A minibinder against a DUF3710 domain-containing protein

The binder covered a patch of strand, loop and helix on a DUF3710 domain-containing protein from Mycetocola reblochoni. This surface combined nonpolar side chains and exposed backbone with positively charged arginines. All structures here were computed, and every statement about binding is a prediction drawn from a modeled interface, with nothing measured.

Target sequence: MDADDVTDALAPKSDQLTFAHVESGPMEVTLARVEQAKISVSETQLIIHFMEFPGQPLKPGKIISRVIAKVWGKQAREWIGRRMRLYGDPSIKYGGKAVGGVRLSHMSGLEAPRIVEVSAGAGTRARVPLEPLDDPTQPHLSAFAAAASLPELQEAWQAAAAAGVTGNPTVIAAKDKRKDELQEVAEG

Starting binder, 63 residues: SKEKEELIELAGRFKALAFYAREKNMPKEEKLLAEVINDFKKSGDIELFRRQLEAIESYVKSQ

A model of the two together, with the target as the first chain:
């Protein structure tokens, strides 16, 4: 860059993921690295780095941090590679102004929608609704398609029943389709 | 030993991934890999290192 060109100095830059990054729409992110930084004797800040935003980590508040820990566990190494969906909430106010904030709506590893209740401080609780980021039927659809025999298909169906997805018409249709395919092979 | 064999495998995966990121002009991913190897050197946490390498591999291959 030309030494007299100040374009880089004028560009908006953030050392963290903010509302501005998700303002135009929700973003799926993949956790790559988690740091902890002491802010005070009794308080530690999570710093979550994503593949999609190198150098612009999320510094979540306590509610989001507690939600992540409740869903994925308290060992941050187990969070690596997992995904979540972040969105912008333009109604969030700071100092009386609607500056917007980053919120969490979806997490991978959920099999069904879930309301996660966590401490919000001062004896209060926050209830955070979450949706599965992964299609909860997709692993079962894949298992049906991969079944090489009727007994294998029955095992896959039992797994789908344990997961609570056997009432889904797409799941039923996929199982029936594979059953027909396997019966055609056995008859030929 | 199993631990030594895993470390040899992970070192190879790290080197291959770092070379791939350099050849594809992915400087931010190169920086992430440098941070990951430095974390491993400090912690000795083989399982975390493996998880991070696998996640980065999956990500860069999907690009």
């Amino acid at each position: 860059m030309d030494a007299d060109d100040v374009t880089d100095a004028l560009a908006p830059k953030s050392d963290q993921l903010t509302f501005a990054h998700v303002e135009s729409g929700p973003m799926e992110v993949t956790l790559a690295r988690v740091e902890q930084a002491k802010i005070s004797v009794s308080e530690t800040q999570l710093i979550i780095h994503f593949m999609e935003f190198p150098g612009q980590p999320l510094k979540p508040g306590k509610i989001i941090s507690r939600v992540i820990a409740k869903v994925w566990g308290k060992q941050a190494r187990e969070w690596i590679g997992r995904r979540m969906r972040l969105y912008g909430d333009p109604s969030i106010k700071y100092g009386g102004k609607a500056v917007g904030g980053v919120r969490l709506s979806h997490m991978s590893g959920l099999e069904a929608p879930r309301i996660v209740e966590v401490s919000a401080g001062a004896g209060t609780r926050a209830r955070v609704p979450l949706e599965p980021l992964d299609d909860p039927t997709q692993p079962h659809l894949s298992a049906f398609a991969a079944a090489a025999s009727l007994p294998e298909l029955q095992e896959a169906w039992q797994a789908a029943a344990a997961a609570g997805v056997t009432g889904n018409p797409t799941v039923i249709a996929a199982k029936d389709k594979r059953k027909d395919e396997l019966q055609e092979v056995a008859e030929g | 030993s199993k631990e030594k064999e895993e470390l040899i495998e992970l070192a190879g995966r790290f080197k291959a991934l770092a070379f791939y990121a350099r050849e594809k002009n992915m400087p931010k991913e190169e920086k992430l890999l440098a941070e990951v190897i430095n974390d491993f050197k400090k912690s000795g946490d083989i399982e975390l290192f493996r998880r991070q390498l696998e996640a980065i591999e999956s990500y860069v291959k999907s690009q």

The binder's second helix lay against the target's Ala32, Arg33 and Pro54, and its third against Ala32, Met51, Glu52, Arg77 and Ile80. Each variant was built on the running best, initially this starting design.

The first variant swapped glutamate 35 to tyrosine and glutamate 47 to asparagine. Glu35 had rested against the target's Arg33 in a salt bridge, while Glu47 had only grazed the target's Arg77. Relative to the running best, the variant was predicted to bind worse. No reliable pose emerged. Removing negative charge near arginines was a plausible cause, though neither swap could be blamed alone.

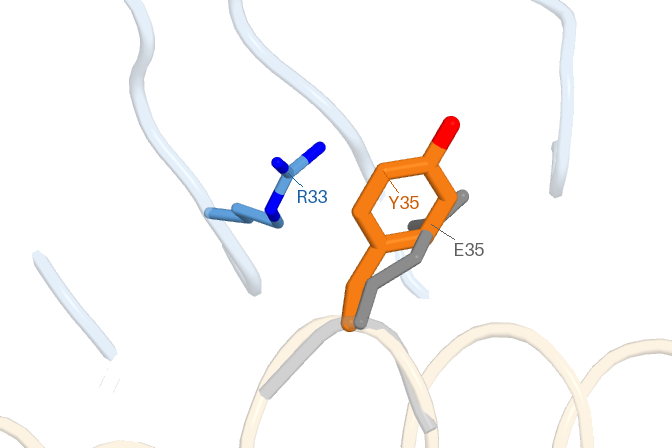
Glutamate 35 to tyrosine, overlaid on the earlier pose beside the target's Arg33, with the old side chain gray, the new one orange and target residues blue. Each close-up shows one of several predicted models, with close polar atoms joined by dashes; only those that persist from model to model count as bonds in the text.

Lysine 28, which lay against the target's Pro54, was changed to glutamine. The glutamine form was predicted to grip the target less tightly, and its placement was uncertain. A proline ring offers a nonpolar face, which lysine's long hydrocarbon stem may have covered better than a shorter side chain ending in an amide.

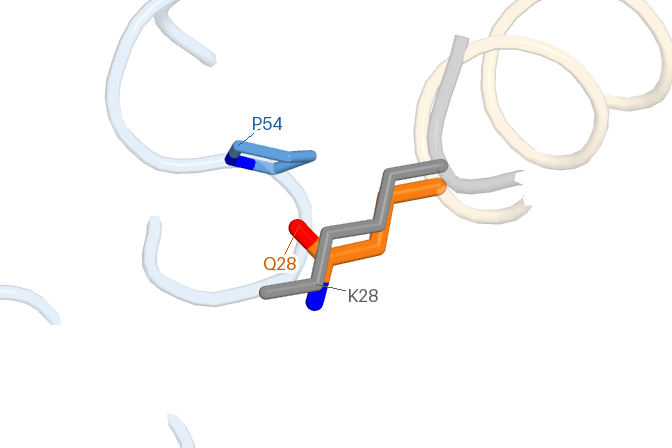
Lysine 28 to glutamine, with the target's Pro54.

Lysine 28 to valine was then paired with isoleucine 56 to phenylalanine. The old residues had touched the target's Pro54 and Met51, respectively. Once these swaps were made, the binder was expected to hold more loosely than the running best, and it had no dependable pose. Valine may have been too short, or phenylalanine too bulky.

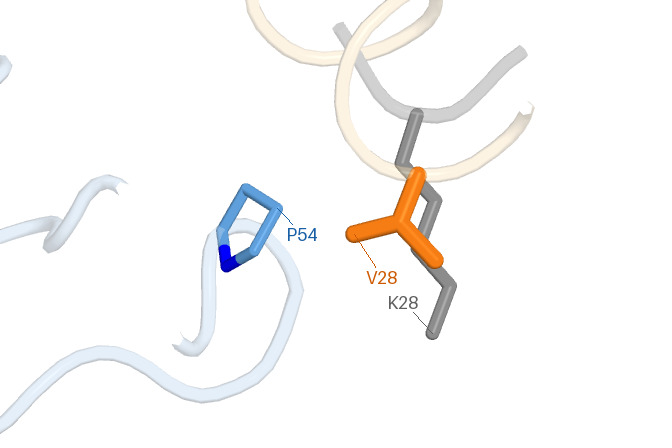
Lysine 28 to valine, with the target's Pro54.

Arginine 51 to histidine replaced a residue that hydrogen-bonded to the backbone of the target's Arg77 and leaned on Ile80. Compared with the running best, this variant was predicted to bind worse. It could not be placed with confidence, but histidine plausibly lacked the reach to donate that backbone bond.

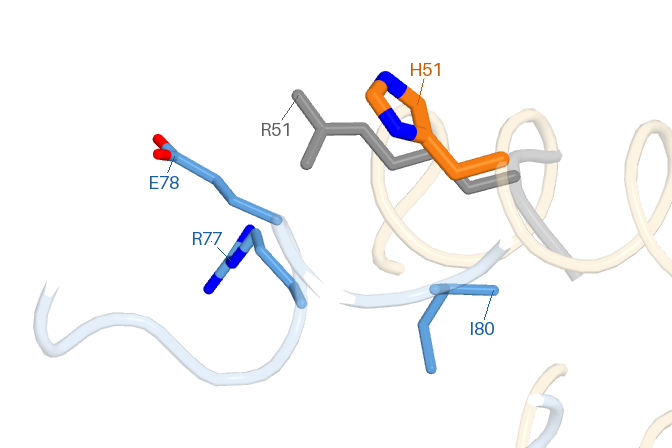
Arginine 51 to histidine, overlaid on the earlier pose with the target's Arg77, Glu78 and Ile80.

Leucine 48, nestled against the target's Arg77 and Ile80, was swapped to tryptophan. The tryptophan form had a weaker predicted grip and no trustworthy pose. The large, rigid ring may not have fitted where leucine had.

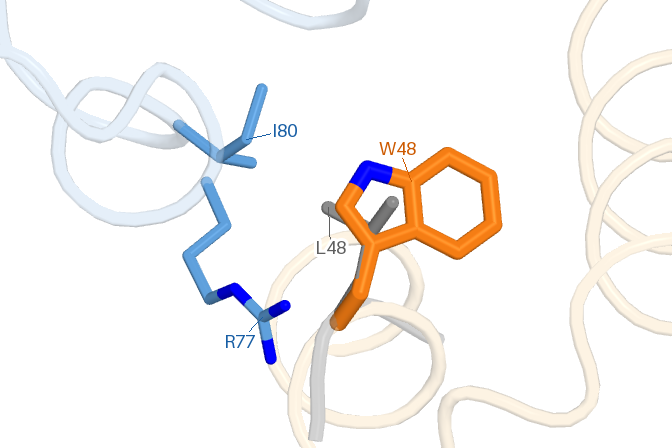
Leucine 48 to tryptophan, overlaid on the earlier pose with the target's Arg77 and Ile80.

The binder's leucine 32, which sat on the target's Ala32 and Arg33, became tyrosine. With this swap, the binder was expected to hold more loosely than the running best. Its position was left uncertain, perhaps because a long aromatic side chain crowded the target's strand.

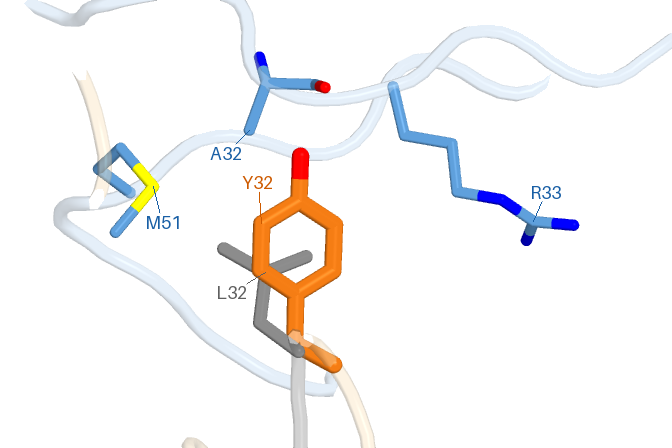
Leucine 32 to tyrosine, with the target's Ala32, Arg33 and Met51.

Alanine 55 to leucine enlarged a third-helix residue that had only brushed the target's Met51, Ile80 and Gly81. Relative to the running best, the variant was predicted to bind far better, and it became the new running best. Leu55 pressed against all of these as well as the target's Thr30, Ala32 and Pro169. Elsewhere, the binder's Ser58 met the target's Gly167, and its Tyr59 left Glu52. Leucine seemed to fill a largely nonpolar hollow that alanine had left open.

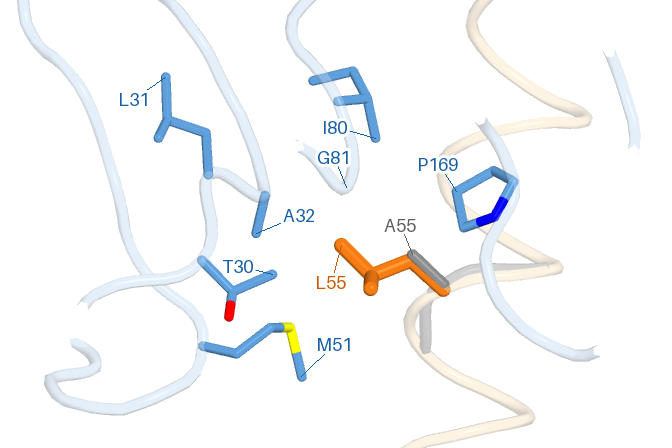
Alanine 55 to leucine, with the old binder overlaid on the new pose among the target's Thr30, Leu31, Ala32, Met51, Ile80, Gly81 and Pro169.

Aspartate 39, salt-bridged to the target's Arg33, was changed to leucine. The leucine form was modeled as gripping far less tightly, with no reliable pose. Leucine cannot pair with a charge, so the bridge had probably helped to anchor the second helix.

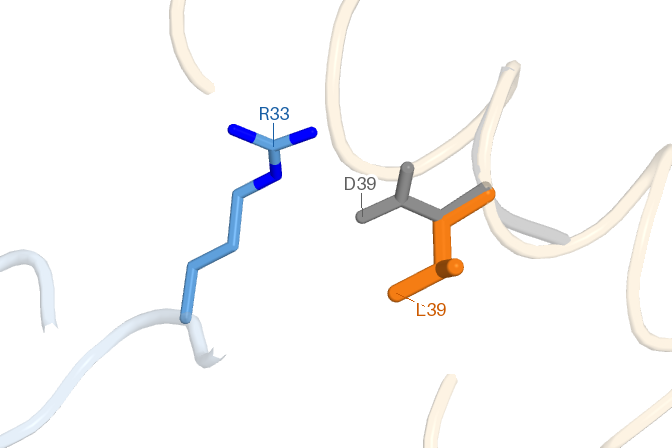
Aspartate 39 to leucine, overlaid on the earlier pose with the target's Arg33.

Alanine 21 to methionine altered a first-helix position with no steady contact to the target. Once it was made, the binder was expected to hold more tightly than the running best, and the swap was carried forward. Met21 made no lasting contact either, while the binder's Glu47 and Arg51 stopped resting on the target's Arg77 and Ile80, respectively. The contacts did not explain the gain.

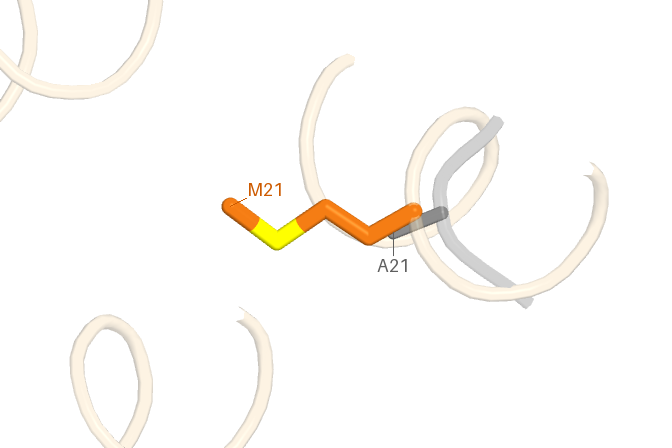
Alanine 21 to methionine, with no target residue near enough to be drawn.

Lysine 28 to leucine came together with leucine 55 to phenylalanine. Lys28 had touched the target's Pro54, and Leu55 now lay on Thr30, Ala32, Met51 and Gly81. Against the running best, the variant was predicted to bind about the same, and it was not kept. Leu28 stayed on the proline, and Phe55 retained leucine's partners and added Ile80. The binder's Tyr59 gained a hydrogen bond to the target's Glu52, and Arg51 replaced Leu48 against the target's Ile80. Both swaps appeared tolerable, although opposing effects could have canceled.

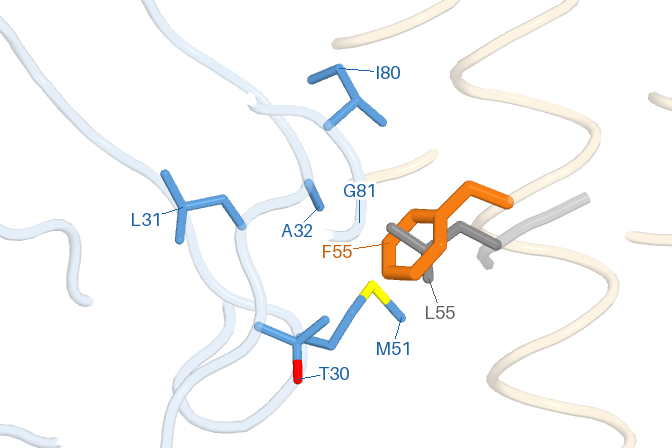
Leucine 55 to phenylalanine, with the target's Thr30, Leu31, Ala32, Met51, Ile80 and Gly81.

Leucine 55, in that same hollow, was next swapped to tyrosine. The tyrosine form was predicted to grip far less tightly. Tyr55 kept the target's Met51 and Gly81 and hydrogen-bonded to Thr170, but lost Thr30 and Ala32. The binder's Leu32 also left the target's Met51, and Ser58 lost a backbone bond to Gly167. Since phenylalanine had seemed acceptable, accommodating the extra hydroxyl may have drawn the ring out of its seat.

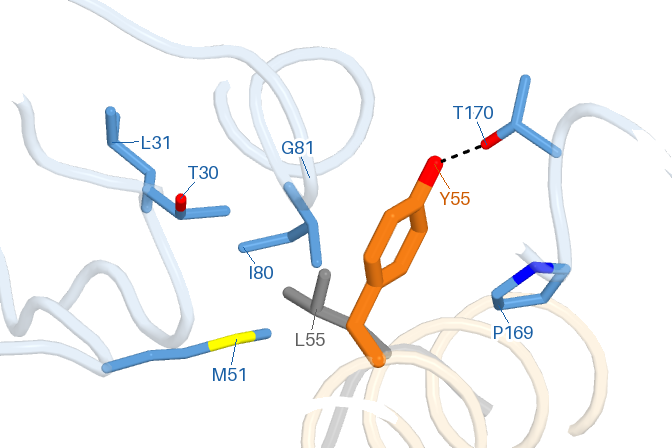
Leucine 55 to tyrosine, with the target's Thr30, Leu31, Met51, Ile80, Gly81, Pro169 and Thr170.

Leucine 48 to glutamate was combined with tyrosine 59 to tryptophan. Leu48 had lain on the target's Arg77 and Ile80, and Tyr59 on Met51 and Glu52. With both swaps, the binder was expected to hold far more loosely than the running best, and no credible pose was found. A charge beside the nonpolar Ile80 or a larger ring over Met51 could each have been responsible.

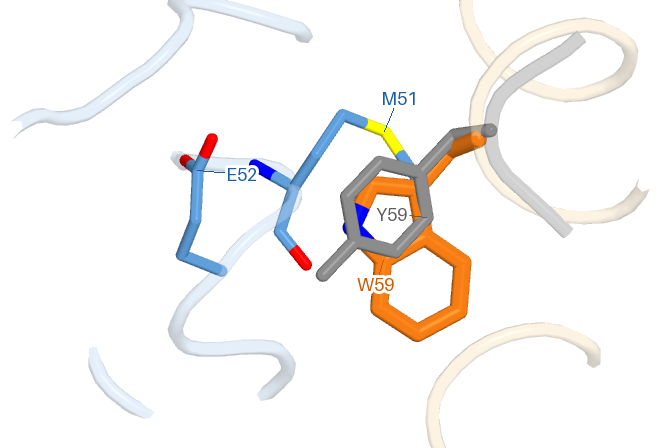
Tyrosine 59 to tryptophan, overlaid on the earlier pose with the target's Met51 and Glu52.

Arginine 51 to lysine changed the residue bonded to the backbone of the target's Arg77, close to that arginine's own positive charge. Relative to the running best, the variant was predicted to bind about the same, and arginine stayed. Lys51 preserved the bond and touched the target's Ile80, while the binder's Ser58 lost its bond to Gly167. Taken with the histidine result, this suggested that a long, flexible donor was what mattered.

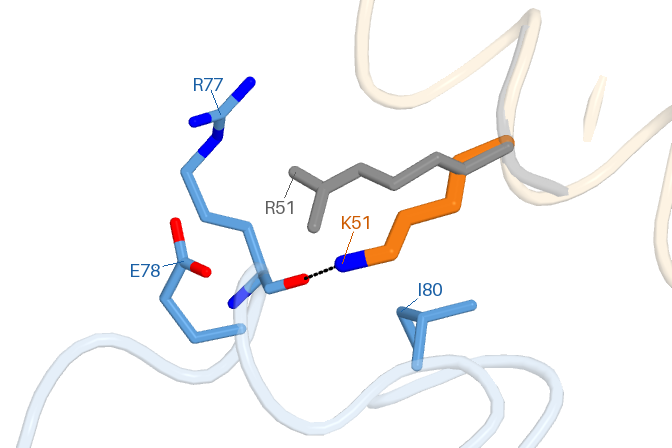
Arginine 51 to lysine, with the target's Arg77, Glu78 and Ile80.

Serine 58, hydrogen-bonded to the backbone of the target's Gly167, became glycine. The glycine form was predicted to grip about as tightly and was not adopted. Gly58 had no steady contact, so this peripheral bond apparently contributed little.

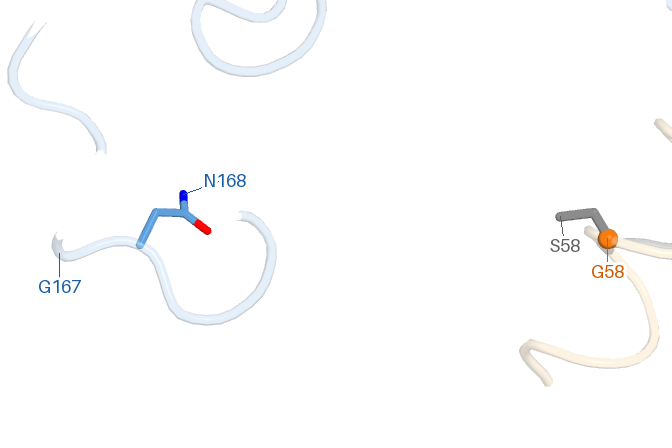
Serine 58 to glycine, with the target's Gly167 and Asn168.

Lysine 28 to leucine was tried again, now with glutamate 29 to histidine. Both old residues had rested on the target's Pro54. Once the swaps were made, the binder was expected to hold more tightly than the running best, and both were carried forward. Leu28 and His29 stayed on the proline, and His29 added a hydrogen bond to the backbone of the target's Met51. The binder's Leu32 lost Met51, and Ser58 lost its Gly167 bond. Nonpolar cover and the new backbone bond may both have helped, but neither swap was tested alone.

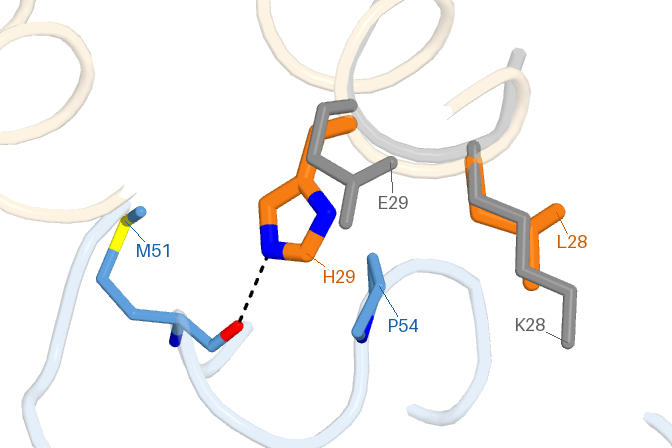
Glutamate 29 to histidine and lysine 28 to leucine, with the target's Met51 and Pro54.

Leucine 55 to alanine restored the original residue where leucine had touched the target's Thr30, Ala32, Met51 and Gly81. Compared with the running best, this variant was predicted to bind about the same, and leucine was retained. Ala55 merely skimmed the target's Leu31, Ile80 and Gly81. However, the binder's Leu32 reached the target's His49, and Arg51 gained Ile80 and a salt bridge to Glu78. These contacts, or the swaps adopted in the meantime, may have compensated, so leucine's large earlier benefit seemed to depend on context.

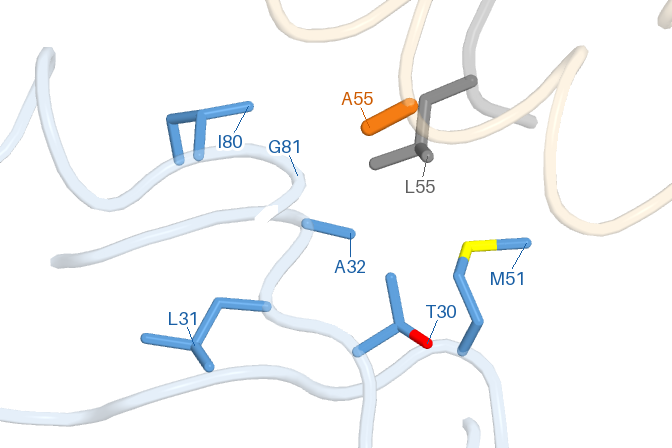
Leucine 55 to alanine, with the target's Thr30, Leu31, Ala32, Met51, Ile80 and Gly81.

Isoleucine 56, which lay on the target's Met51, was swapped to lysine. The lysine form had a far weaker predicted grip. Lys56 still touched Met51 and hydrogen-bonded to the backbone of the target's Ala32, and the binder's Leu32 reached His49, but Leu55 lost the target's Thr30 and Ala32. A charge inserted into this nonpolar cluster probably disturbed more than the new bond repaid.

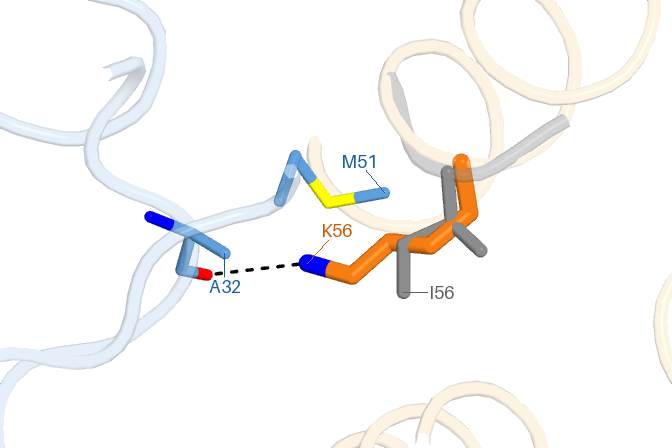
Isoleucine 56 to lysine, with the old binder overlaid on the new pose beside the target's Ala32 and Met51.

Glutamate 47 to aspartate shortened a side chain that scarcely reached the target's Arg77. With this swap, the binder was expected to hold about as tightly as the running best, which remained in place. Asp47 had the same charge and the same glancing contact, so little change was unsurprising.

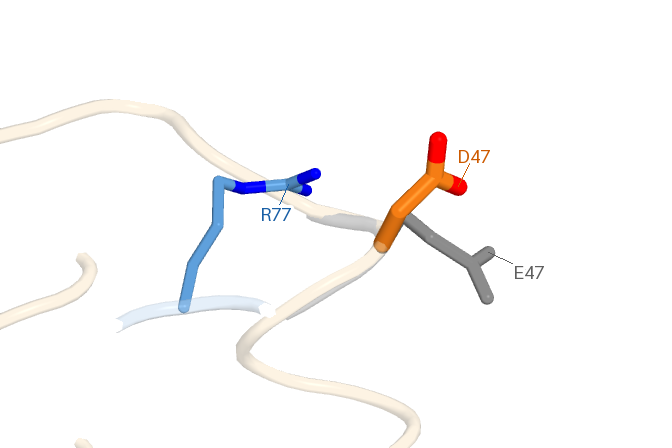
Glutamate 47 to aspartate, with the target's Arg77.

The best design overall carried alanine 21 to methionine, lysine 28 to leucine, glutamate 29 to histidine and alanine 55 to leucine. It was predicted to bind far better than the start, with a confidently modeled interface.

Final binder: SKEKEELIELAGRFKALAFYMREKNMPLHEKLLAEVINDFKKSGDIELFRRQLELIESYVKSQ

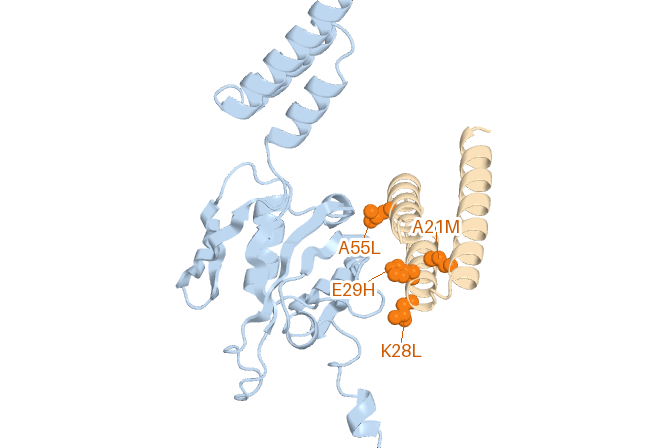
The whole final complex, with the target pale blue, the binder pale orange and side chains that differ from the start as orange spheres.

The predictions favored a nonpolar center on the binder, with Leu55, Ile56 and Tyr59 gathered around the target's Met51. Leucine was the best-supported choice at 55, although phenylalanine and, in the improved binder, alanine appeared tolerable. Leu28 and His29 together suited the target's Pro54 and the nearby backbone, and leucines at binder positions 32 and 48 fared better than large aromatics. Met21 helped for reasons the contacts did not reveal.

Around that center, the models favored acids facing the target's arginines: Asp39 most clearly, with Glu35, at Arg33, and the untested Asp45 at Arg77. Binder position 51 needed a long donor, arginine or lysine, for the backbone of Arg77, while Gln52, also untested, bonded to the backbone of the target's Ala32. The predictions argued most strongly against removing the acid at 39 or placing tyrosine at 55 or lysine at 56, and also against glutamine at 28. On this surface, a new hydrogen bond did not appear to be worth the loss of central packing.